# Editing an antibody Fv against bacterial thioredoxin

Target, bacterial thioredoxin: MKVKELTKQEFLNKVANYEASPEKWVYEGDKPCIVDFYATWCGPCKMIAPILEELAGEYEDKIDIYKIDTEKEEELAAAFGIRSIPSLLFCPMGEQPQMARGAMSKVDFKKAIDEVLLKNK

Starting Fv: VH: QITLKESGPTLVKPTQTLTLTCTFSGFSFSTYGVAVSWIRQPPGKALEWLASILWSDLKDNNPSLKSRLTVTKDTSKNQVVLTMTNMDPVDTATYYCARILYDRGFNNRIDVWGQGTLVTVSS VL: DIQMTQSPSSLSTSVGDRVTITCRASQGISNYLAWYQQKPGKAPKLLIYAASNLQSGVASRFSGSGSGTDFTFTISSLQPEDVATYFCQQALQLPETFGQGTKLEIK

The two are predicted to dock like this:
Amino acid sequence: MKVKELTKQEFLNKVANYEASPEKWVYEGDKPCIVDFYATWCGPCKMIAPILEELAGEYEDKIDIYKIDTEKEEELAAAFGIRSIPSLLFCPMGEQPQMARGAMSKVDFKKAIDEVLLKNK
Amino acid sequence: QITLKESGPTLVKPTQTLTLTCTFSGFSFSTYGVAVSWIRQPPGKALEWLASILWSDLKDNNPSLKSRLTVTKDTSKNQVVLTMTNMDPVDTATYYCARILYDRGFNNRIDVWGQGTLVTVSS
Amino acid sequence: DIQMTQSPSSLSTSVGDRVTITCRASQGISNYLAWYQQKPGKAPKLLIYAASNLQSGVASRFSGSGSGTDFTFTISSLQPEDVATYFCQQALQLPETFGQGTKLEIK
């Protein structure tokens, strides 16, 4: 599995320590990332899971892809205003994150990775 | 002791841009899991969610109005600003700002509302 | 969008009576439903969240139940100060949507 599931503590270390910096976004990663907020009962979440595994392999050296089980990490989900699943947090280097809601096609994921995370004009 | 108050023009002409400011006290965006939302109520009609902004600057806009809405925050002033372009008489409504709490188990709720401000769009 | 339909649209009853208002969602929303009270000229006030949880500071005569698509709001013994319009709201997905309201009056 190329997509790594994170705990809250791993998220704080690898993505953003929002407890230490609650007023501003401070990105911790060495590469841009996607964070997939999901639940095991969620049909649309299941549809995109294999797409994210493919993309994690295809972009292995350029981005990280993580997932968060919202039922295990309720506090983390609340911190990011998760209202519906899947919710996909796109974390570029040096810029504010962006949230995409709902399932996306592989083509749409690639477009978002290229435009938001990798800054391909 | 948490309060929110809307301010801005009460009369706007068609095609003009509306700018409303929400000034709040008793909480701040230094508390994660909190957002401020804009919601309107046309006379005699149901409430309609417009936009929200989170502590992290993540934003959501109602898709039916997405191109018309901009929401921004100024954490130092405890303010959230809504800008809505190309106003039309159908946009006449009472505009509220409100606090959203995001809580464990998806117990999200709008727990405190401002008093509202009536905005009339007329020539 | 998830549509919320309330019934009845208005209700007139006596002090001390039990009041029941229903809300139906156009698709399943689990328990992600809130109830609000709005008095004339005032902002809404949150009463119930997550279908059945009483908001802090709200009188115990107010309650809510249901899950999925069918939800019920109850006032166990109507008081004079409960004259208001009551709204349900789904909180599962964006755009969050509200019922059209039920106007409650005293005979």

The site centred on thioredoxin's helical stretch from Glu74 to Phe80 and the following loop, Gly81 to Ile85. The starting Fv also reached Tyr18, Pro22 and the segment from Pro97 to Arg101. Its heavy chain made most of the contacts, and its light chain met Arg83.

Binder residues are marked HC (heavy chain) or LC (light chain) and numbered sequentially along each chain; unmarked residues belong to thioredoxin. Nothing was measured experimentally, and all structures and binding effects are computational predictions. Each mutant was compared with the template, the best design up to that point.

## HC tyrosine 102 to phenylalanine

Upon changing HC tyrosine 102 to phenylalanine, the complex was predicted to form more readily. This CDR-H3 ring still lay against Ala78, Gly81 and Arg83, but gave up its hydrogen bond to Arg83. Further along the loop, HC Arg104 gained a salt bridge to Glu74, HC Gly105 a backbone hydrogen bond to the same residue, and HC Phe106 a contact with Ile85. Removing the hydroxyl may have let the loop seat better. This mutant became the template.

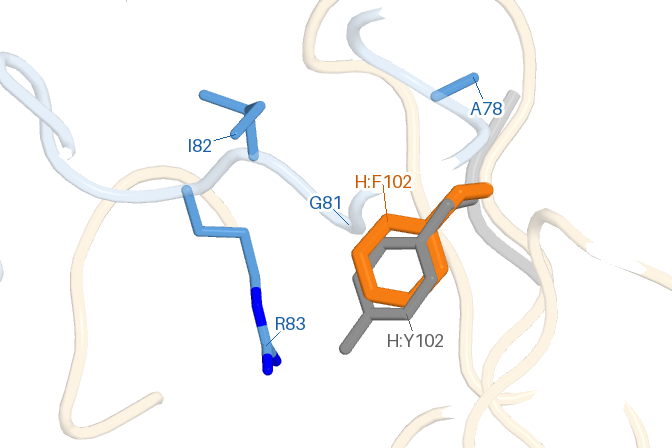
HC tyrosine 102 (gray) to phenylalanine (orange), with target Ala78, Gly81, Ile82 and Arg83 in blue. In every panel, a dashed line is a polar contact in that particular model; a bond that most other predictions lack is treated as absent in the text.

## HC phenylalanine 106 to glycine

Under the edit of HC phenylalanine 106 to glycine, predicted affinity moved downward. The CDR-H3 ring had rested on Thr70, Ile82 and Ile85, whereas glycine held no lasting contact, and the neighbouring backbone bond to Glu74 disappeared. New polar contacts to Arg83 apparently could not make up for uncovering this largely hydrophobic patch.

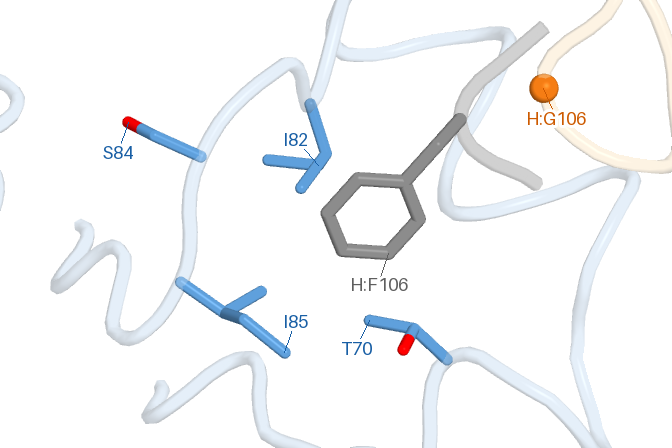
HC phenylalanine 106 to glycine, with target Thr70, Ile82, Ser84 and Ile85.

## HC arginine 104 to glutamine

As a result of changing HC arginine 104 to glutamine, computed affinity was reduced. Arginine had formed salt bridges with Glu74 and Glu75 on the helix. Glutamine still touched Glu74 but made neither bridge, and backbone hydrogen bonds from HC Gly105 and LC Leu94 were lost too. A neutral amide probably suited this acidic surface less well.

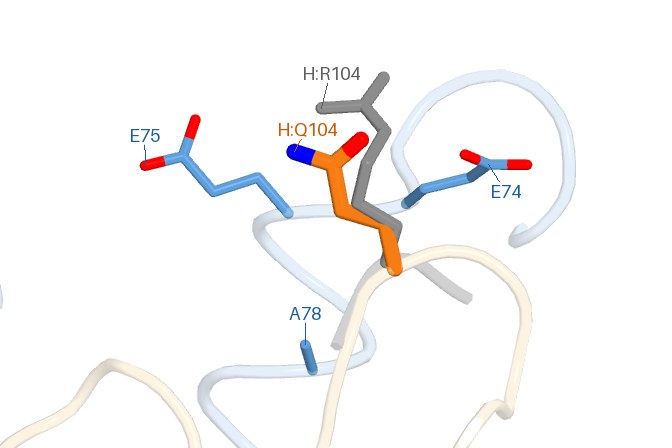
HC arginine 104 to glutamine, with target Glu74, Glu75 and Ala78.

## HC arginine 104 to isoleucine

The short version for HC arginine 104 to isoleucine: worse binding was predicted. Isoleucine lay against both Glu74 and Glu75 but could not pair with their charges. HC Gly105 lost its bond to Glu74, and HC Phe106 left Ile85. Nonpolar contact seemed a poor substitute for positive charge, and the template kept arginine.

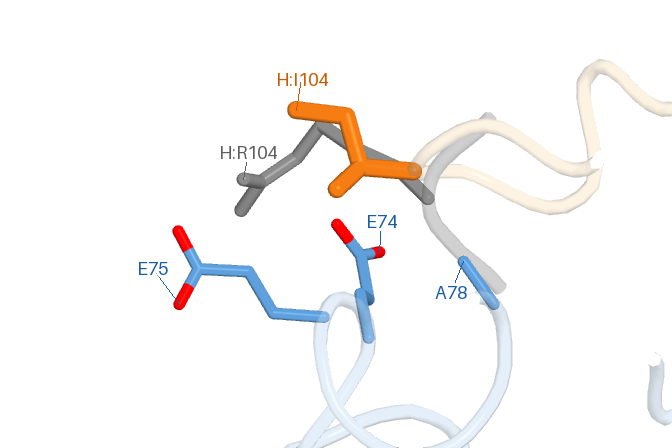
HC arginine 104 to isoleucine, with target Glu74, Glu75 and Ala78.

## HC phenylalanine 106 to leucine

Changing HC phenylalanine 106 to leucine left the Fv a stronger predicted binder. Leucine kept the contacts with Thr70, Ile82 and Ile85 and added Trp41, although HC Arg104 lost its bridge to Glu75. Together with the glycine mutant, this suggested that the patch needed a hydrophobic side chain and fitted a branched one better than a flat ring. The edit was carried forward.

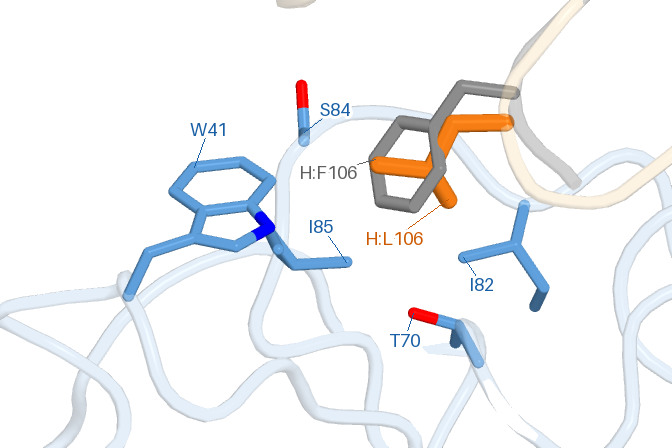
HC phenylalanine 106 to leucine, with target Trp41, Thr70, Ile82 and Ile85.

## HC aspartate 103 to glutamate

Upon changing HC aspartate 103 to glutamate, the modelled complex formed about as readily. Both acids only grazed Ala78 from CDR-H3, so the extra methylene presumably had little to act on. The template was unchanged.

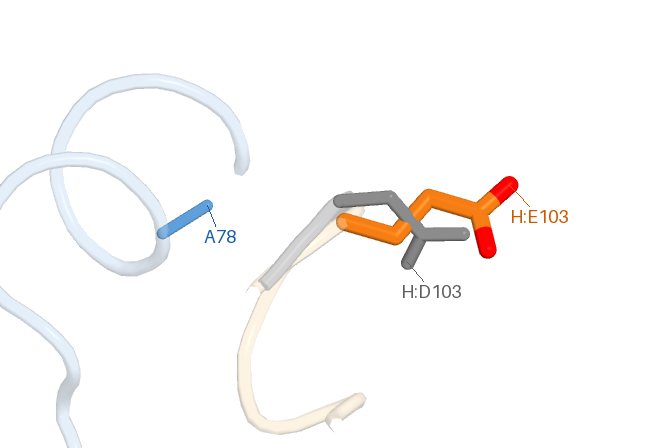
HC aspartate 103 to glutamate, with target Ala78.

## HC asparagine 108 to tryptophan

Under the edit of HC asparagine 108 to tryptophan, predicted affinity moved sharply downward. Either residue contacted Arg83 from CDR-H3, and Arg83 even gained polar partners in HC Ser52 and HC Asp60. However, HC Leu106 left Trp41, and the backbones of LC Leu92 and LC Leu94 lost their hydrogen bonds to Ser84. The bulky indole may have displaced its neighbours on both chains.

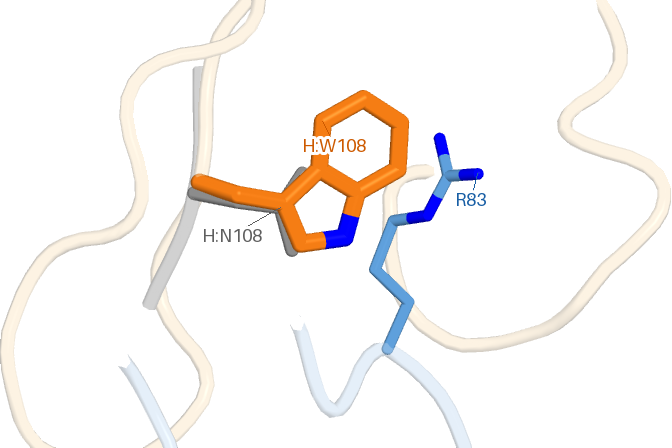
HC asparagine 108 to tryptophan, with target Arg83.

## LC leucine 94 to aspartate

As a result of changing LC leucine 94 to aspartate, computed affinity fell. This CDR-L3 residue traded packing against Arg83 for salt bridges with Arg83 and Arg101. Its own backbone bond to Ser84 survived, but that of LC Leu92 did not. Both arginines already had acidic partners in the starting Fv, so another carboxylate may not have repaid the cost of shedding its water.

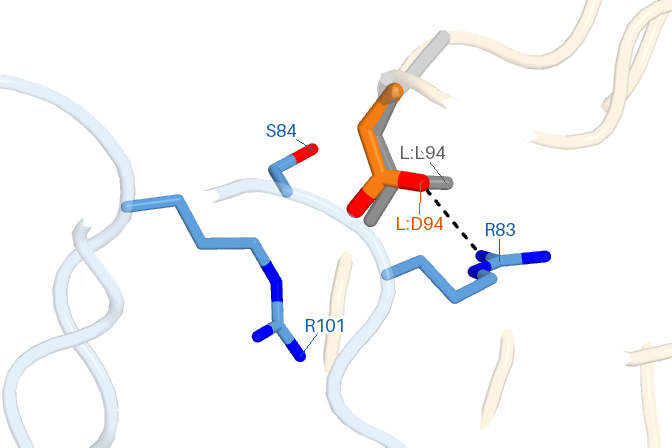
LC leucine 94 to aspartate, with target Arg83, Ser84 and Arg101.

## HC tyrosine 32 to proline

The short version for HC tyrosine 32 to proline: better binding was predicted. In CDR-H1, proline stayed against Tyr18 and Ala79 but no longer reached Glu19, and elsewhere HC Asn108 left Arg83. The adjacent HC Gly33 gained a backbone hydrogen bond with Ala79. Proline restricts the backbone and may have held the loop in a shape suited to the helix. This mutant became the template.

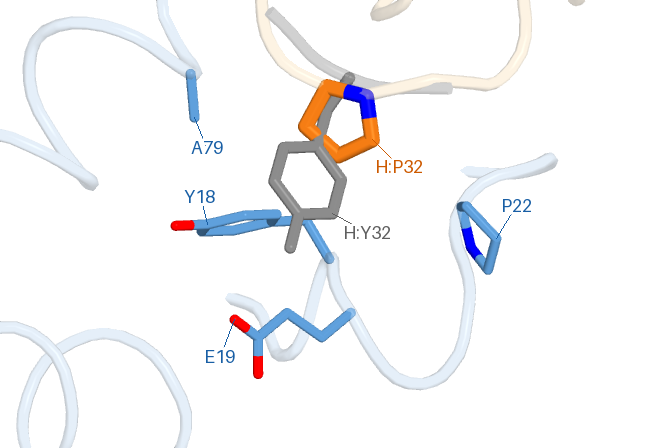
HC tyrosine 32 to proline, with target Tyr18, Glu19, Pro22 and Ala79.

## HC aspartate 103 to glutamate, alongside HC Pro32

On the new template, changing HC aspartate 103 to glutamate left the Fv about as good a predicted binder. Contact with Ala78 remained marginal. HC Leu54 picked up Gly81 while HC Gly33 lost its bond to Ala79, hinting that this bond alone did not explain the benefit of proline. Aspartate was retained.

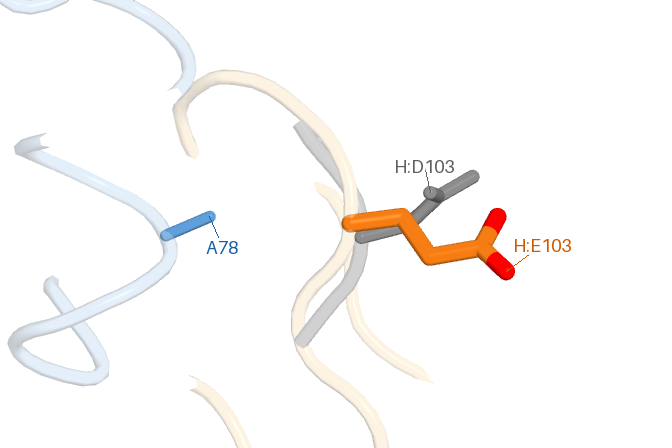
HC aspartate 103 to glutamate, shown beside target Ala78.

## HC isoleucine 100 to glutamine

Upon changing HC isoleucine 100 to glutamine, the complex was expected to form about as readily. Both side chains, at the base of CDR-H3, scarcely reached Arg83. HC Asp60 gained a bridge to Arg83 and LC Leu94 a contact with Arg101, while the HC Gly33 bond lapsed. The position seemed peripheral, and the edit was not kept.

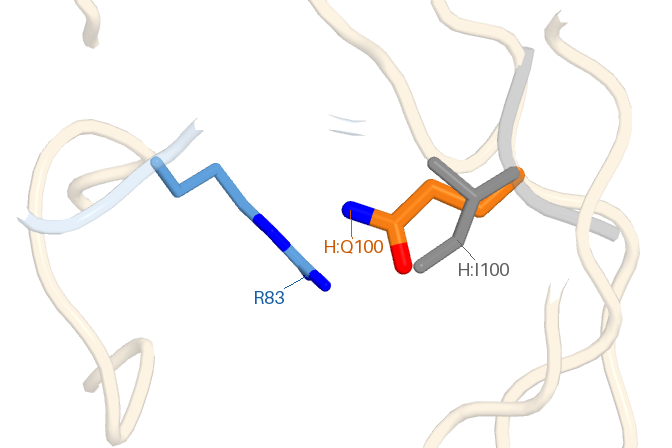
HC isoleucine 100 to glutamine, with target Arg83.

## LC alanine 91 to asparagine

Under the edit of LC alanine 91 to asparagine, predicted affinity hardly moved. Neither residue made more than glancing contact with Arg83 from CDR-L3. Added contacts of HC Leu54 with Gly81 and LC Leu94 with Arg101 brought no evident benefit, and the template stood.

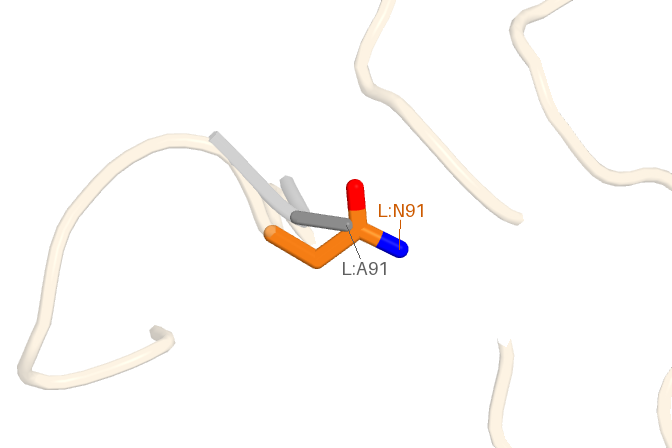
LC alanine 91 to asparagine, with no target residue near enough to be drawn.

## HC glycine 105 to asparagine

As a result of changing HC glycine 105 to asparagine, much computed affinity was lost. Glycine had bonded backbone to backbone with Glu74, which asparagine only brushed. On either side, HC Arg104 lost its bridge to Glu74 and HC Leu106 its contact with Trp41; HC Leu58 also left Phe80. A side chain here probably prevented the loop's close approach to the helix.

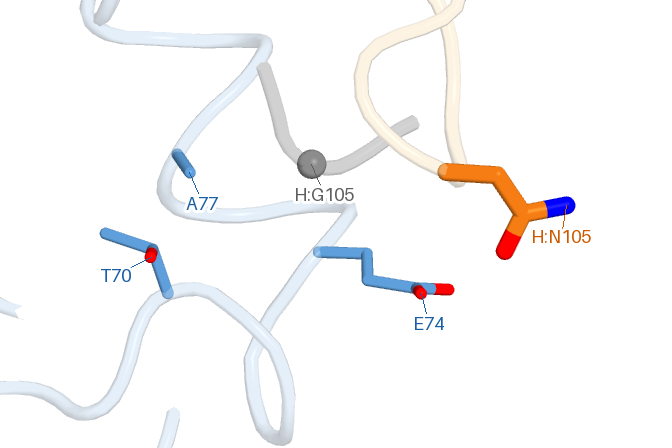
HC glycine 105 to asparagine, with target Thr70, Glu74 and Ala77.

## HC glycine 105 to leucine

The short version for HC glycine 105 to leucine: far worse binding was predicted. Leucine lost the Glu74 bond and found no stable contact in its place. HC Leu106 left Thr70, and the backbone bonds of HC Gly33 and LC Leu92 broke. Since polar and nonpolar replacements both fared badly, glycine's small size or backbone freedom was probably what mattered.

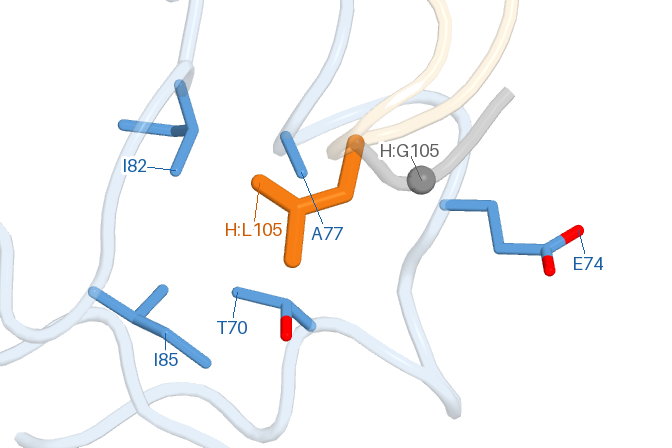
HC glycine 105 to leucine, with target Thr70, Glu74, Ala77, Ile82 and Ile85.

## HC leucine 106 to phenylalanine

Changing HC leucine 106 to phenylalanine left the Fv a much weaker predicted binder. The restored ring kept Ile82 and Ile85 and touched Arg83, but missed Trp41 and Thr70, and LC Leu92 lost its bond to Ser84. This reversal supported the idea that leucine's shape fitted the patch better.

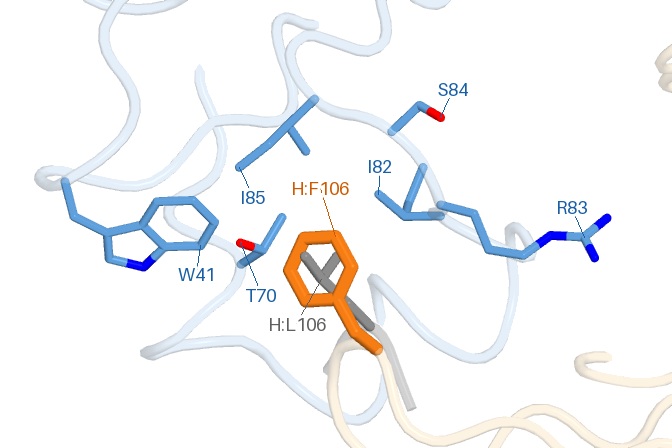
HC leucine 106 to phenylalanine, with target Trp41, Thr70, Ile82, Arg83 and Ile85.

## HC tryptophan 55 to valine

Upon changing HC tryptophan 55 to valine, the modelled complex formed far less readily. The CDR-H2 tryptophan had covered Tyr18 and Pro22 and hydrogen-bonded to the Ala79 backbone. Valine kept none of this, and both HC Leu54 and HC Leu58 came away from Phe80. The indole probably supplied reach and a hydrogen-bond donor while also steadying its loop.

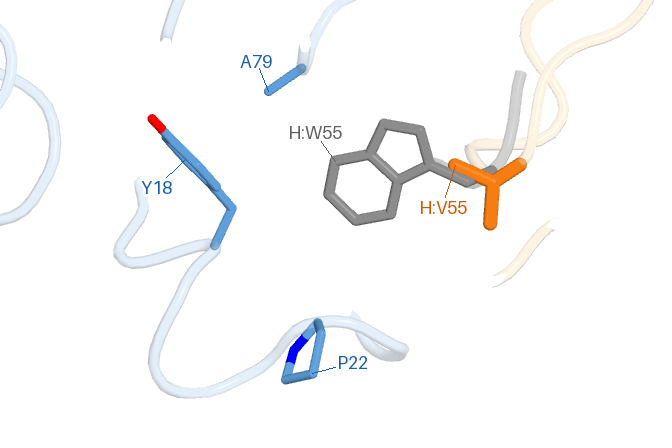
HC tryptophan 55 to valine, with target Tyr18, Pro22 and Ala79.

## HC arginine 104 to lysine

Under the edit of HC arginine 104 to lysine, predicted affinity stayed about level. Lysine remained against Glu74, though without arginine's salt bridge. Set beside glutamine and isoleucine, this suggested that positive charge near the glutamates mattered more than one particular bridge. The template kept arginine.

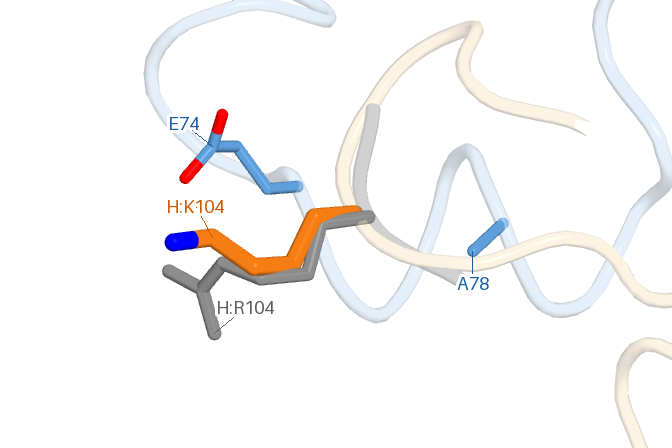
HC arginine 104 to lysine, with target Glu74 and Ala78.

## The resulting Fv

Best design overall: VH: QITLKESGPTLVKPTQTLTLTCTFSGFSFSTPGVAVSWIRQPPGKALEWLASILWSDLKDNNPSLKSRLTVTKDTSKNQVVLTMTNMDPVDTATYYCARILFDRGLNNRIDVWGQGTLVTVSS VL: DIQMTQSPSSLSTSVGDRVTITCRASQGISNYLAWYQQKPGKAPKLLIYAASNLQSGVASRFSGSGSGTDFTFTISSLQPEDVATYFCQQALQLPETFGQGTKLEIK

It carried HC tyrosine 32 to proline, HC tyrosine 102 to phenylalanine and HC phenylalanine 106 to leucine. It was predicted to bind far better than the starting Fv, and its interface was modelled with confidence.

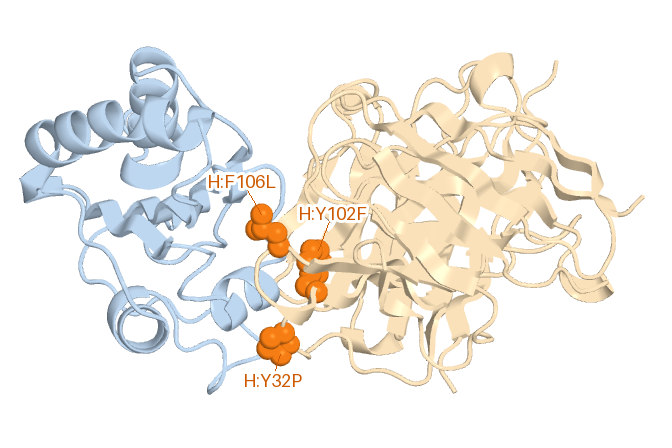
The whole final complex, with thioredoxin in pale blue, the Fv in pale orange and the changed side chains as orange spheres.

## What thioredoxin wanted from a binder

The predictions favored a CDR-H3 fitted closely to the helix and its following loop. That meant HC Phe102 over Ala78, Gly81 and Arg83, arginine or lysine at HC 104 beside Glu74, HC Gly105 for the backbone approach, and HC Leu106 against Trp41, Thr70, Ile82 and Ile85.

Around Tyr18 and Ala79, they favored HC Pro32 and the large indole of HC Trp55. HC Leu54 and HC Leu58 covered Phe80, HC Asp60 paired with Arg101, and LC Glu96 with Arg83, although these positions were never edited. The backbones of LC Leu92 and LC Leu94 held Ser84.

The predictions argued against a side chain at HC 105, neutral residues at HC 104, glycine or phenylalanine at HC 106, a small residue at HC 55, great bulk at HC 108 and an acid at LC 94. The edits tried at the margins, HC 100, HC 103 and LC 91, made little difference. Overall, the models favored close fit and preserved backbone contacts over extra salt bridges to Arg83.